A glutamine at the end of a helix sits in the middle of this binding site, with glutamates to one side and a patch of leucines and a tyrosine to the other. The target is a DUF4406 domain-containing protein from Blautia, and the binder is a nanobody. Every structure and effect on binding here is a computed prediction, not a measurement.

The target: MKIFISQPMRERSNDEIKAERAELMAAVREQYEHTEELDTFFDNPEWGALMCLAKSIEALSQADAAVFAPGWEKYRGCRIEHQCCVDYGVPILLD

The starting nanobody: DVQLQASGGGSVQAGGSLRLSCVASQNISDFYTTGWYRQVPGSQRERVALIFGKTTFYAGSVEGRFTISRDNAKNSIYLQMNNLKPEDSAVYYCRAFRGTQYWGQGTQVTVSS

Structure prediction before any mutation:
Amino acid sequence: MKIFISQPMRERSNDEIKAERAELMAAVREQYEHTEELDTFFDNPEWGALMCLAKSIEALSQADAAVFAPGWEKYRGCRIEHQCCVDYGVPILLD
Amino acid sequence: DVQLQASGGGSVQAGGSLRLSCVASQNISDFYTTGWYRQVPGSQRERVALIFGKTTFYAGSVEGRFTISRDNAKNSIYLQMNNLKPEDSAVYYCRAFRGTQYWGQGTQVTVSS
């Protein structure tokens, strides 16, 4: 079961982002067996926001379910990813 | 610091009902998961019922008999326990999780045959 994580990343350290992913996956794994986190951690300084979103949507296309981190509603990229889940039928486990 | 206060335990005859309550000191909507566990002396604490996002999960042994619910306005979670059996006798603990787990003090449920 492949899990897509959408989380705000602006003005946050890589360690904070990874720690939040670990918390979210721990919560998922209490309920679901055999889960795999899709790699959506992109740290490429040459990529603009639209390219990062394109890569996230590519990963989302492989997902069996999605998880949205707290505060996702305030971030354009997360809102677009959420709408993709709604419109294309990707189950949302946490939002 | 999060405090969880569990209540509603007691003694009932088999076939009876009890309703457990757990009140949180903070917004209960801030947690990824909230739920109930139980423990019989000498055994590991086992999951009974859980709210994860908008979804509920039940242990197979209680499904159809127990109902978990949440009231965000009262910062409370509840466990309605119907058709109780002697094997349901245990100390029941509420739990909340958001990176750290928080436990209530437990409430004893005793079911007589």

Residues are numbered sequentially along each chain, not by an antibody scheme. At the start, the binder's Leu50, Phe52 and Phe57 surround that glutamine, the target's Gln31. Binder Arg47 and Arg95 hold target Glu30, while binder Tyr32 hydrogen-bonds to target Glu23. The target has a Tyr32 of its own.

## Mutant 1: F52W/G53M

Does F52W/G53M compromise predicted binding relative to the start? Yes, it does. In the binder's CDR2, Phe52 nestles among target Ala27, Val28, Gln31, Tyr32, Leu93 and Leu94, while Gly53 grazes the two leucines. The mutant cannot be placed reliably, perhaps because the added bulk does not fit.

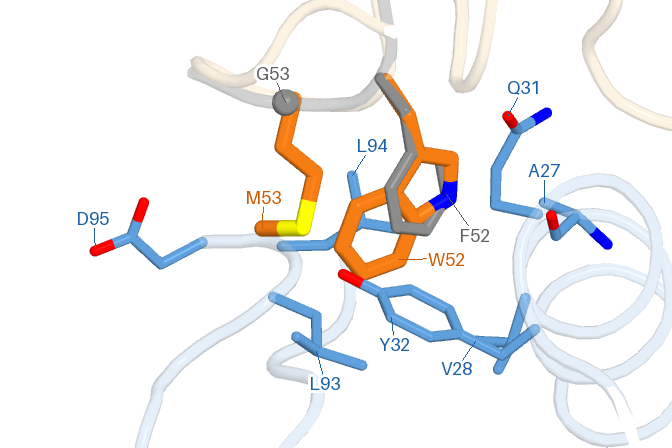
F52W/G53M overlaid on the earlier pose near target Gln31, Tyr32 and Leu93, with old side chains gray, new ones orange and target residues blue. Here and below, any dashes link polar atoms that lie close in one sampled model; the text goes by what most predictions agree on, which may be fewer bonds.

## Mutant 2: T33A/T100R

Is T33A/T100R predicted to be beneficial, detrimental or neutral? Detrimental. The binder's Thr33, in CDR1, brushes target Glu30 and Gln31, and its Thr100, in CDR3, has no lasting contact. No dependable pose emerges, which such slight contacts do not explain.

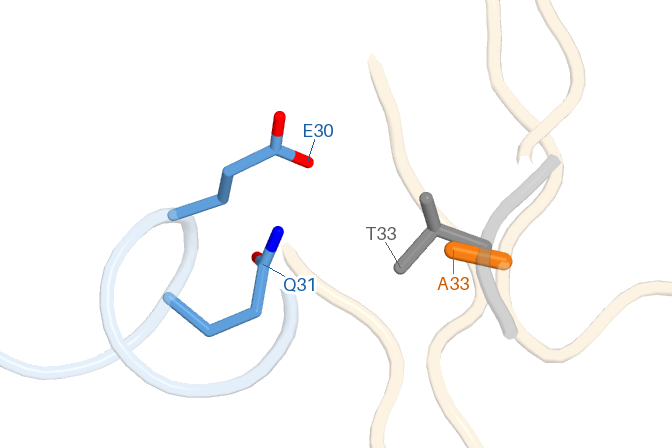
T33A overlaid on the earlier pose, beside target Glu30 and Gln31.

## Mutant 3: L50N/F97S

Does modelled binding survive L50N/F97S intact? Yes, and it improves greatly. The binder's Leu50 only rested against target Gln31, whereas Asn50 hydrogen-bonds to it, a natural pairing of two amides. In CDR3, Ser97 gives up Phe97's contact with target Ala26 and Ala27. The new bond may explain the gain, but neither edit is tested alone. Both carry forward.

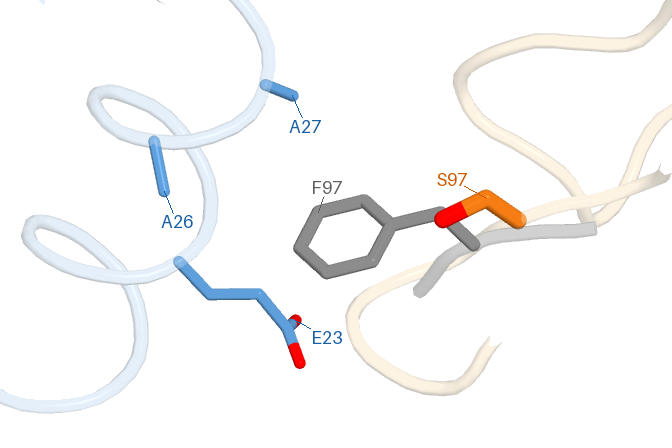
F97S beside target Glu23, Ala26 and Ala27.

## Mutant 4: N50R/T55Y

Is N50R/T55Y expected to compromise binding relative to the best design so far? Yes, severely. In CDR2, a long arginine replaces the asparagine bonded to target Gln31, and a bulky tyrosine replaces a threonine with no regular partner. Crowding could be why the mutant finds no convincing position.

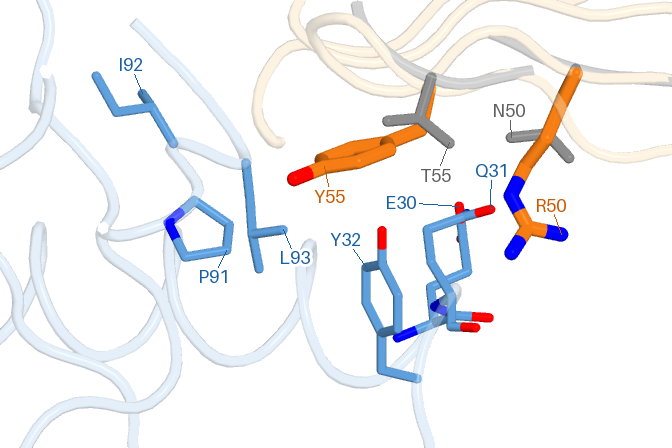
N50R/T55Y overlaid on the earlier pose, near target Gln31, Tyr32 and Leu93.

## Mutant 5: N50T/T55S

Is the computed effect of N50T/T55S beneficial, detrimental or neutral? About neutral. The binder's Thr50 keeps the hydrogen bond to target Gln31, suggesting that a small hydroxyl side chain can stand in for the amide. Binder Arg47 gains a bond to the same glutamine, and Ser55 grazes target Tyr32. The best design so far stays unchanged.

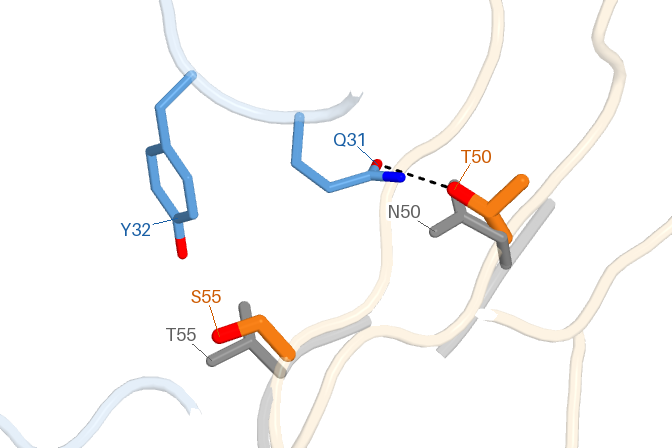
N50T/T55S beside target Gln31 and Tyr32.

## Mutant 6: N50L/G99F

Does predicted binding come through N50L/G99F intact? No, it weakens sharply. The restored leucine side chain cannot hydrogen-bond to target Gln31, and CDR3 gains a large ring where Gly99 skimmed target Glu23. Either could account for the lack of a reliable pose.

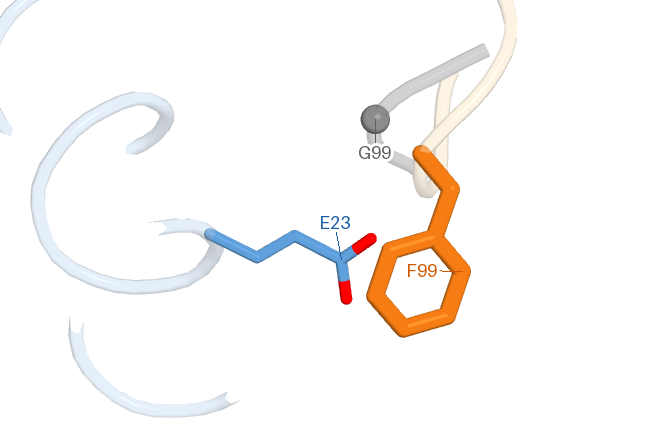
G99F overlaid on the earlier pose, near target Glu23.

## Mutant 7: R95W/R98L

Does R95W/R98L compromise modelled binding? Yes, badly. In CDR3, Arg95 forms a salt bridge with target Glu30, and Arg98 leans on target Pro70. The mutant has no trustworthy pose, plausibly because it sheds positive charge facing an acidic helix.

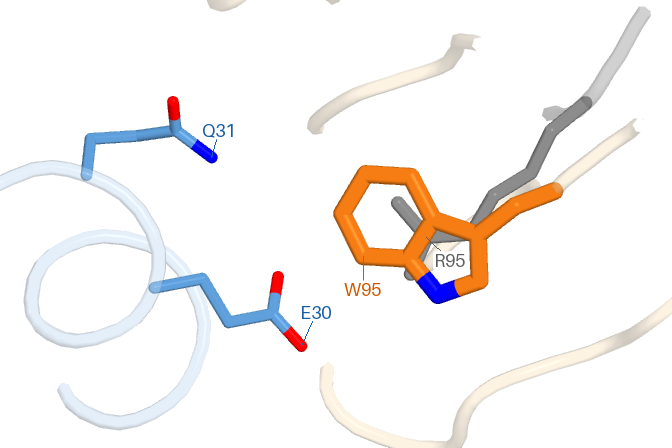
R95W beside target Glu30 and Gln31.

## Mutant 8: Y32R/R95F

Should Y32R/R95F be expected to help, hurt or do neither? It is predicted to hurt a great deal. The binder's Tyr32, in CDR1, bonds to target Glu23 and lies against Leu24, Ala27, Pro70 and Leu94. Arginine probably suits those nonpolar neighbours poorly, and Phe95 cannot form the salt bridge to target Glu30. No clear binding arrangement emerges.

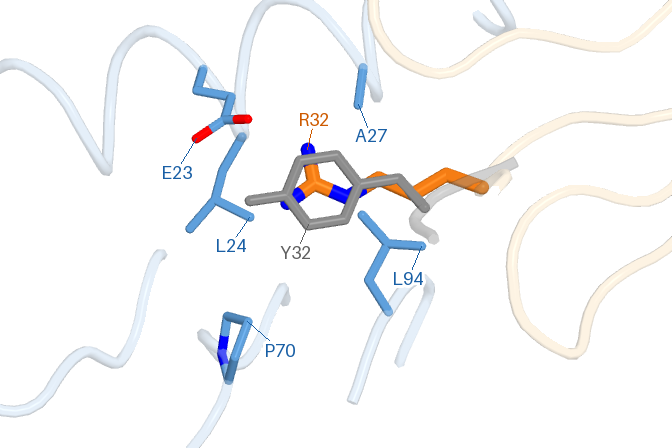
Y32R among target Glu23, Leu24, Ala27, Pro70 and Leu94.

## Mutant 9: T34I/T55S

Does computed binding survive T34I/T55S? Yes, and it improves. Binder position 34, in CDR1, makes no persistent target contact before or after. Ser55 lightly touches target Tyr32, and binder Arg47 gains a hydrogen bond to target Gln31. Both contacts also appear in the neutral mutant 5, so they do not fully explain the gain, and Ile34 may help indirectly. Both edits join L50N/F97S in the best design so far.

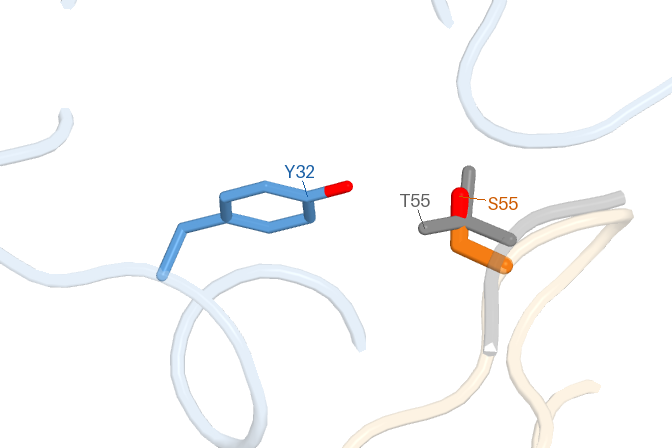
T55S beside target Tyr32.

## Mutant 10: N50T/T56A

Is N50T/T56A beneficial, detrimental or neutral in the prediction? Roughly neutral. The binder's Thr50 again preserves the bond to target Gln31, and CDR2 position 56 has no stable contact as threonine or alanine. Neither edit is kept.

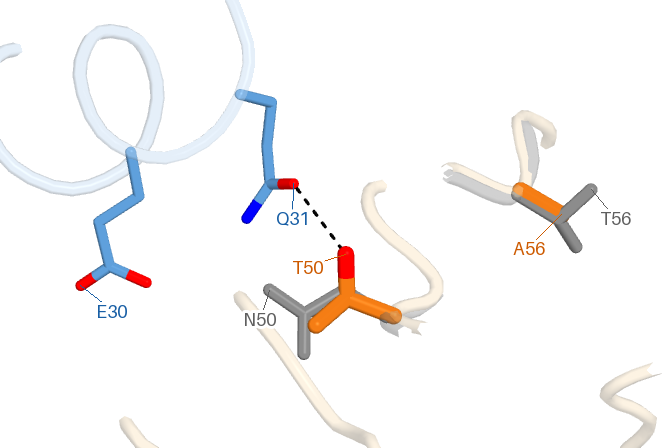
N50T/T56A with target Glu30 and Gln31.

## Mutant 11: F52Y/R95K

Does F52Y/R95K compromise expected binding? Yes, heavily. The binder's Tyr52 adds hydrogen bonds to the backbone of target Ala27 and Val28, and Lys95 retains the salt bridge to target Glu30. Binder Lys54 also pairs with target Asp95, while Ser97 and Gln101 reach target Glu30.

However, packing is lost between binder position 52 and target Val28, binder Phe57 and target Tyr32, and binder Arg98 and target Pro70. The interface may shift to accommodate the hydroxyl or the shorter lysine, at a cost the new bonds do not repay.

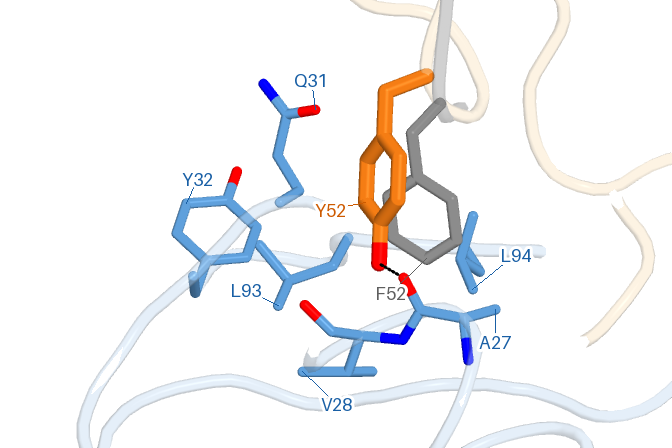
F52Y among target Ala27, Val28, Gln31, Tyr32, Leu93 and Leu94.

## Mutant 12: N50L/G99E

Is binding predicted to survive N50L/G99E intact? No, it drops steeply. Leucine again removes the binder's Asn50 bond to target Gln31, and Glu99 brings a negative charge near target Glu23, which may repel it. The mutant's placement is uncertain.

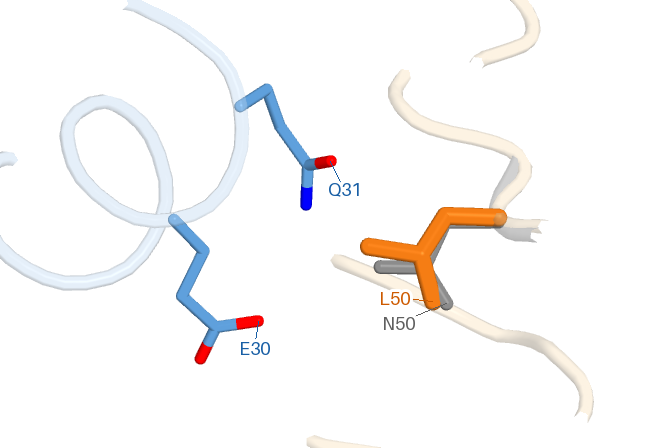
N50L overlaid on the earlier pose, beside target Glu30 and Gln31.

## Mutant 13: S55R/F57M

Does S55R/F57M set modelled binding back? Yes, by a wide margin. In CDR2, Met57 keeps Phe57's contact with target Gln31 but loses target Tyr32. Arg55 settles against target Leu93, which binder Phe52 no longer packs against. Disrupted packing at both aromatic positions is a likely cause.

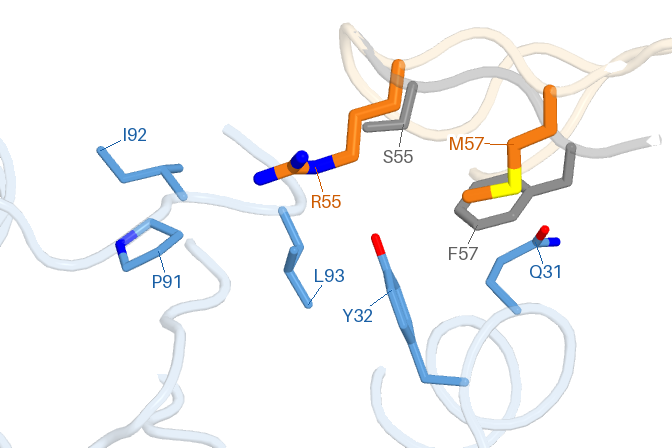
S55R/F57M near target Gln31, Tyr32 and Leu93.

## Mutant 14: T33R/F52L

Is T33R/F52L computed to be beneficial, detrimental or neutral? Strongly detrimental. The binder's Leu52 may underfill the hollow that Phe52 occupies, while Arg33 may crowd target Ala27, Glu30 and Gln31, which threonine only skims. There is no dependable pose to tell these apart.

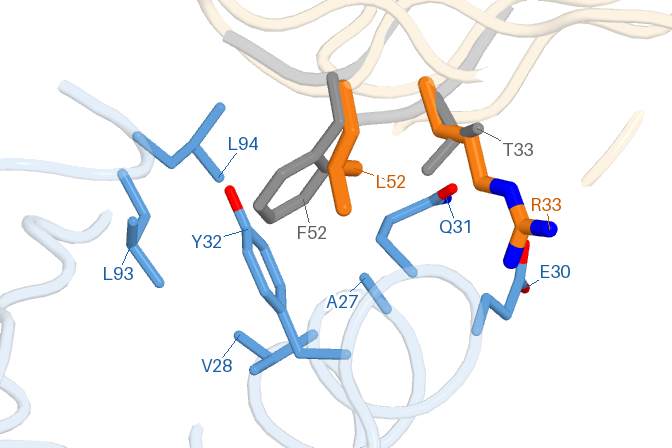
T33R/F52L overlaid on the earlier pose, near target Ala27, Glu30, Gln31 and Leu93.

## Mutant 15: F52S/R98A

Does expected binding withstand F52S/R98A? No, it is much weaker. Serine removes the binder's central aromatic ring, and alanine removes the long side chain resting on target Pro70. The mutant cannot be positioned with confidence, probably because so much contact surface is gone.

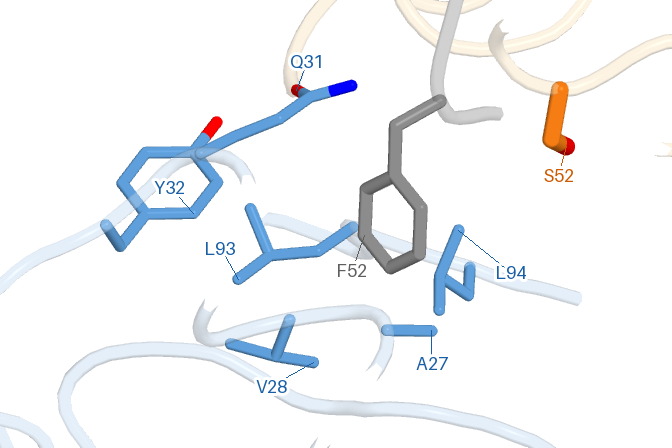
F52S among target Ala27, Val28, Gln31, Tyr32, Leu93 and Leu94.

## Mutant 16: S55R/S97G

Does S55R/S97G compromise predicted binding? Yes, greatly. The binder's Ser55 only brushes target Tyr32, and its Ser97 has no consistent partner, so the old contacts say little about why no reliable pose appears. Arginine may disturb nearby packing, as suspected in mutant 13, or glycine may loosen CDR3.

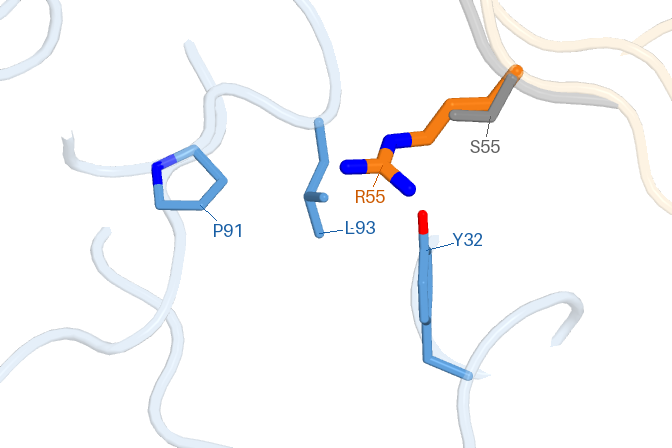
S55R overlaid on the earlier pose, near target Tyr32, Pro91 and Leu93.

## What this target wants

The best design overall is mutant 9, which carries T34I/L50N/T55S/F97S. It is predicted to bind far better than the start, with moderate confidence in the modelled interface.

Its sequence: DVQLQASGGGSVQAGGSLRLSCVASQNISDFYTIGWYRQVPGSQRERVANIFGKSTFYAGSVEGRFTISRDNAKNSIYLQMNNLKPEDSAVYYCRASRGTQYWGQGTQVTVSS

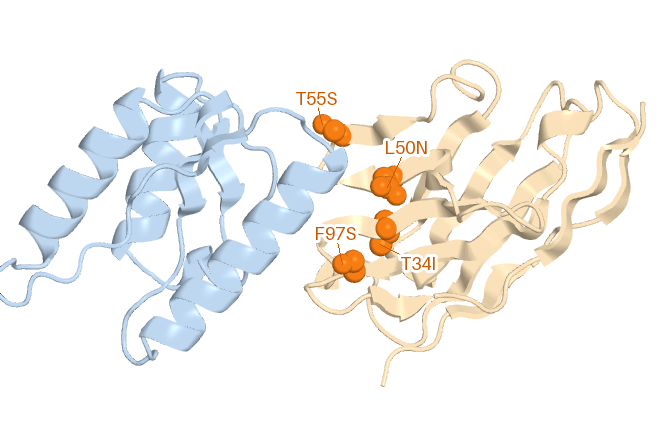
The final complex, with the target pale blue, the binder pale orange and side chains that differ from the start as orange spheres.

The predictions favor aromatic packing framed by polar bonds. Binder Phe52 fills the hollow between the target's helix and its Leu93 and Leu94, binder Phe57 covers target Gln31 and Tyr32, and binder Tyr32 bonds to target Glu23 while covering its nonpolar neighbours. Binder position 50 does best with a small polar partner for target Gln31, either asparagine or threonine. Among the binder's arginines, Arg95 pairs with target Glu30, Arg47 bonds to that residue's backbone and to Gln31, and Arg98 rests on target Pro70.

The predictions disfavor binders that replace those aromatics, Arg95 or Arg98, put leucine or arginine at position 50, or add large side chains at 55 or 99. Because every edit comes paired with another, these are patterns across mutants rather than isolated effects. Even conservative swaps that add hydrogen bonds can lower predicted binding when packing is lost along the way.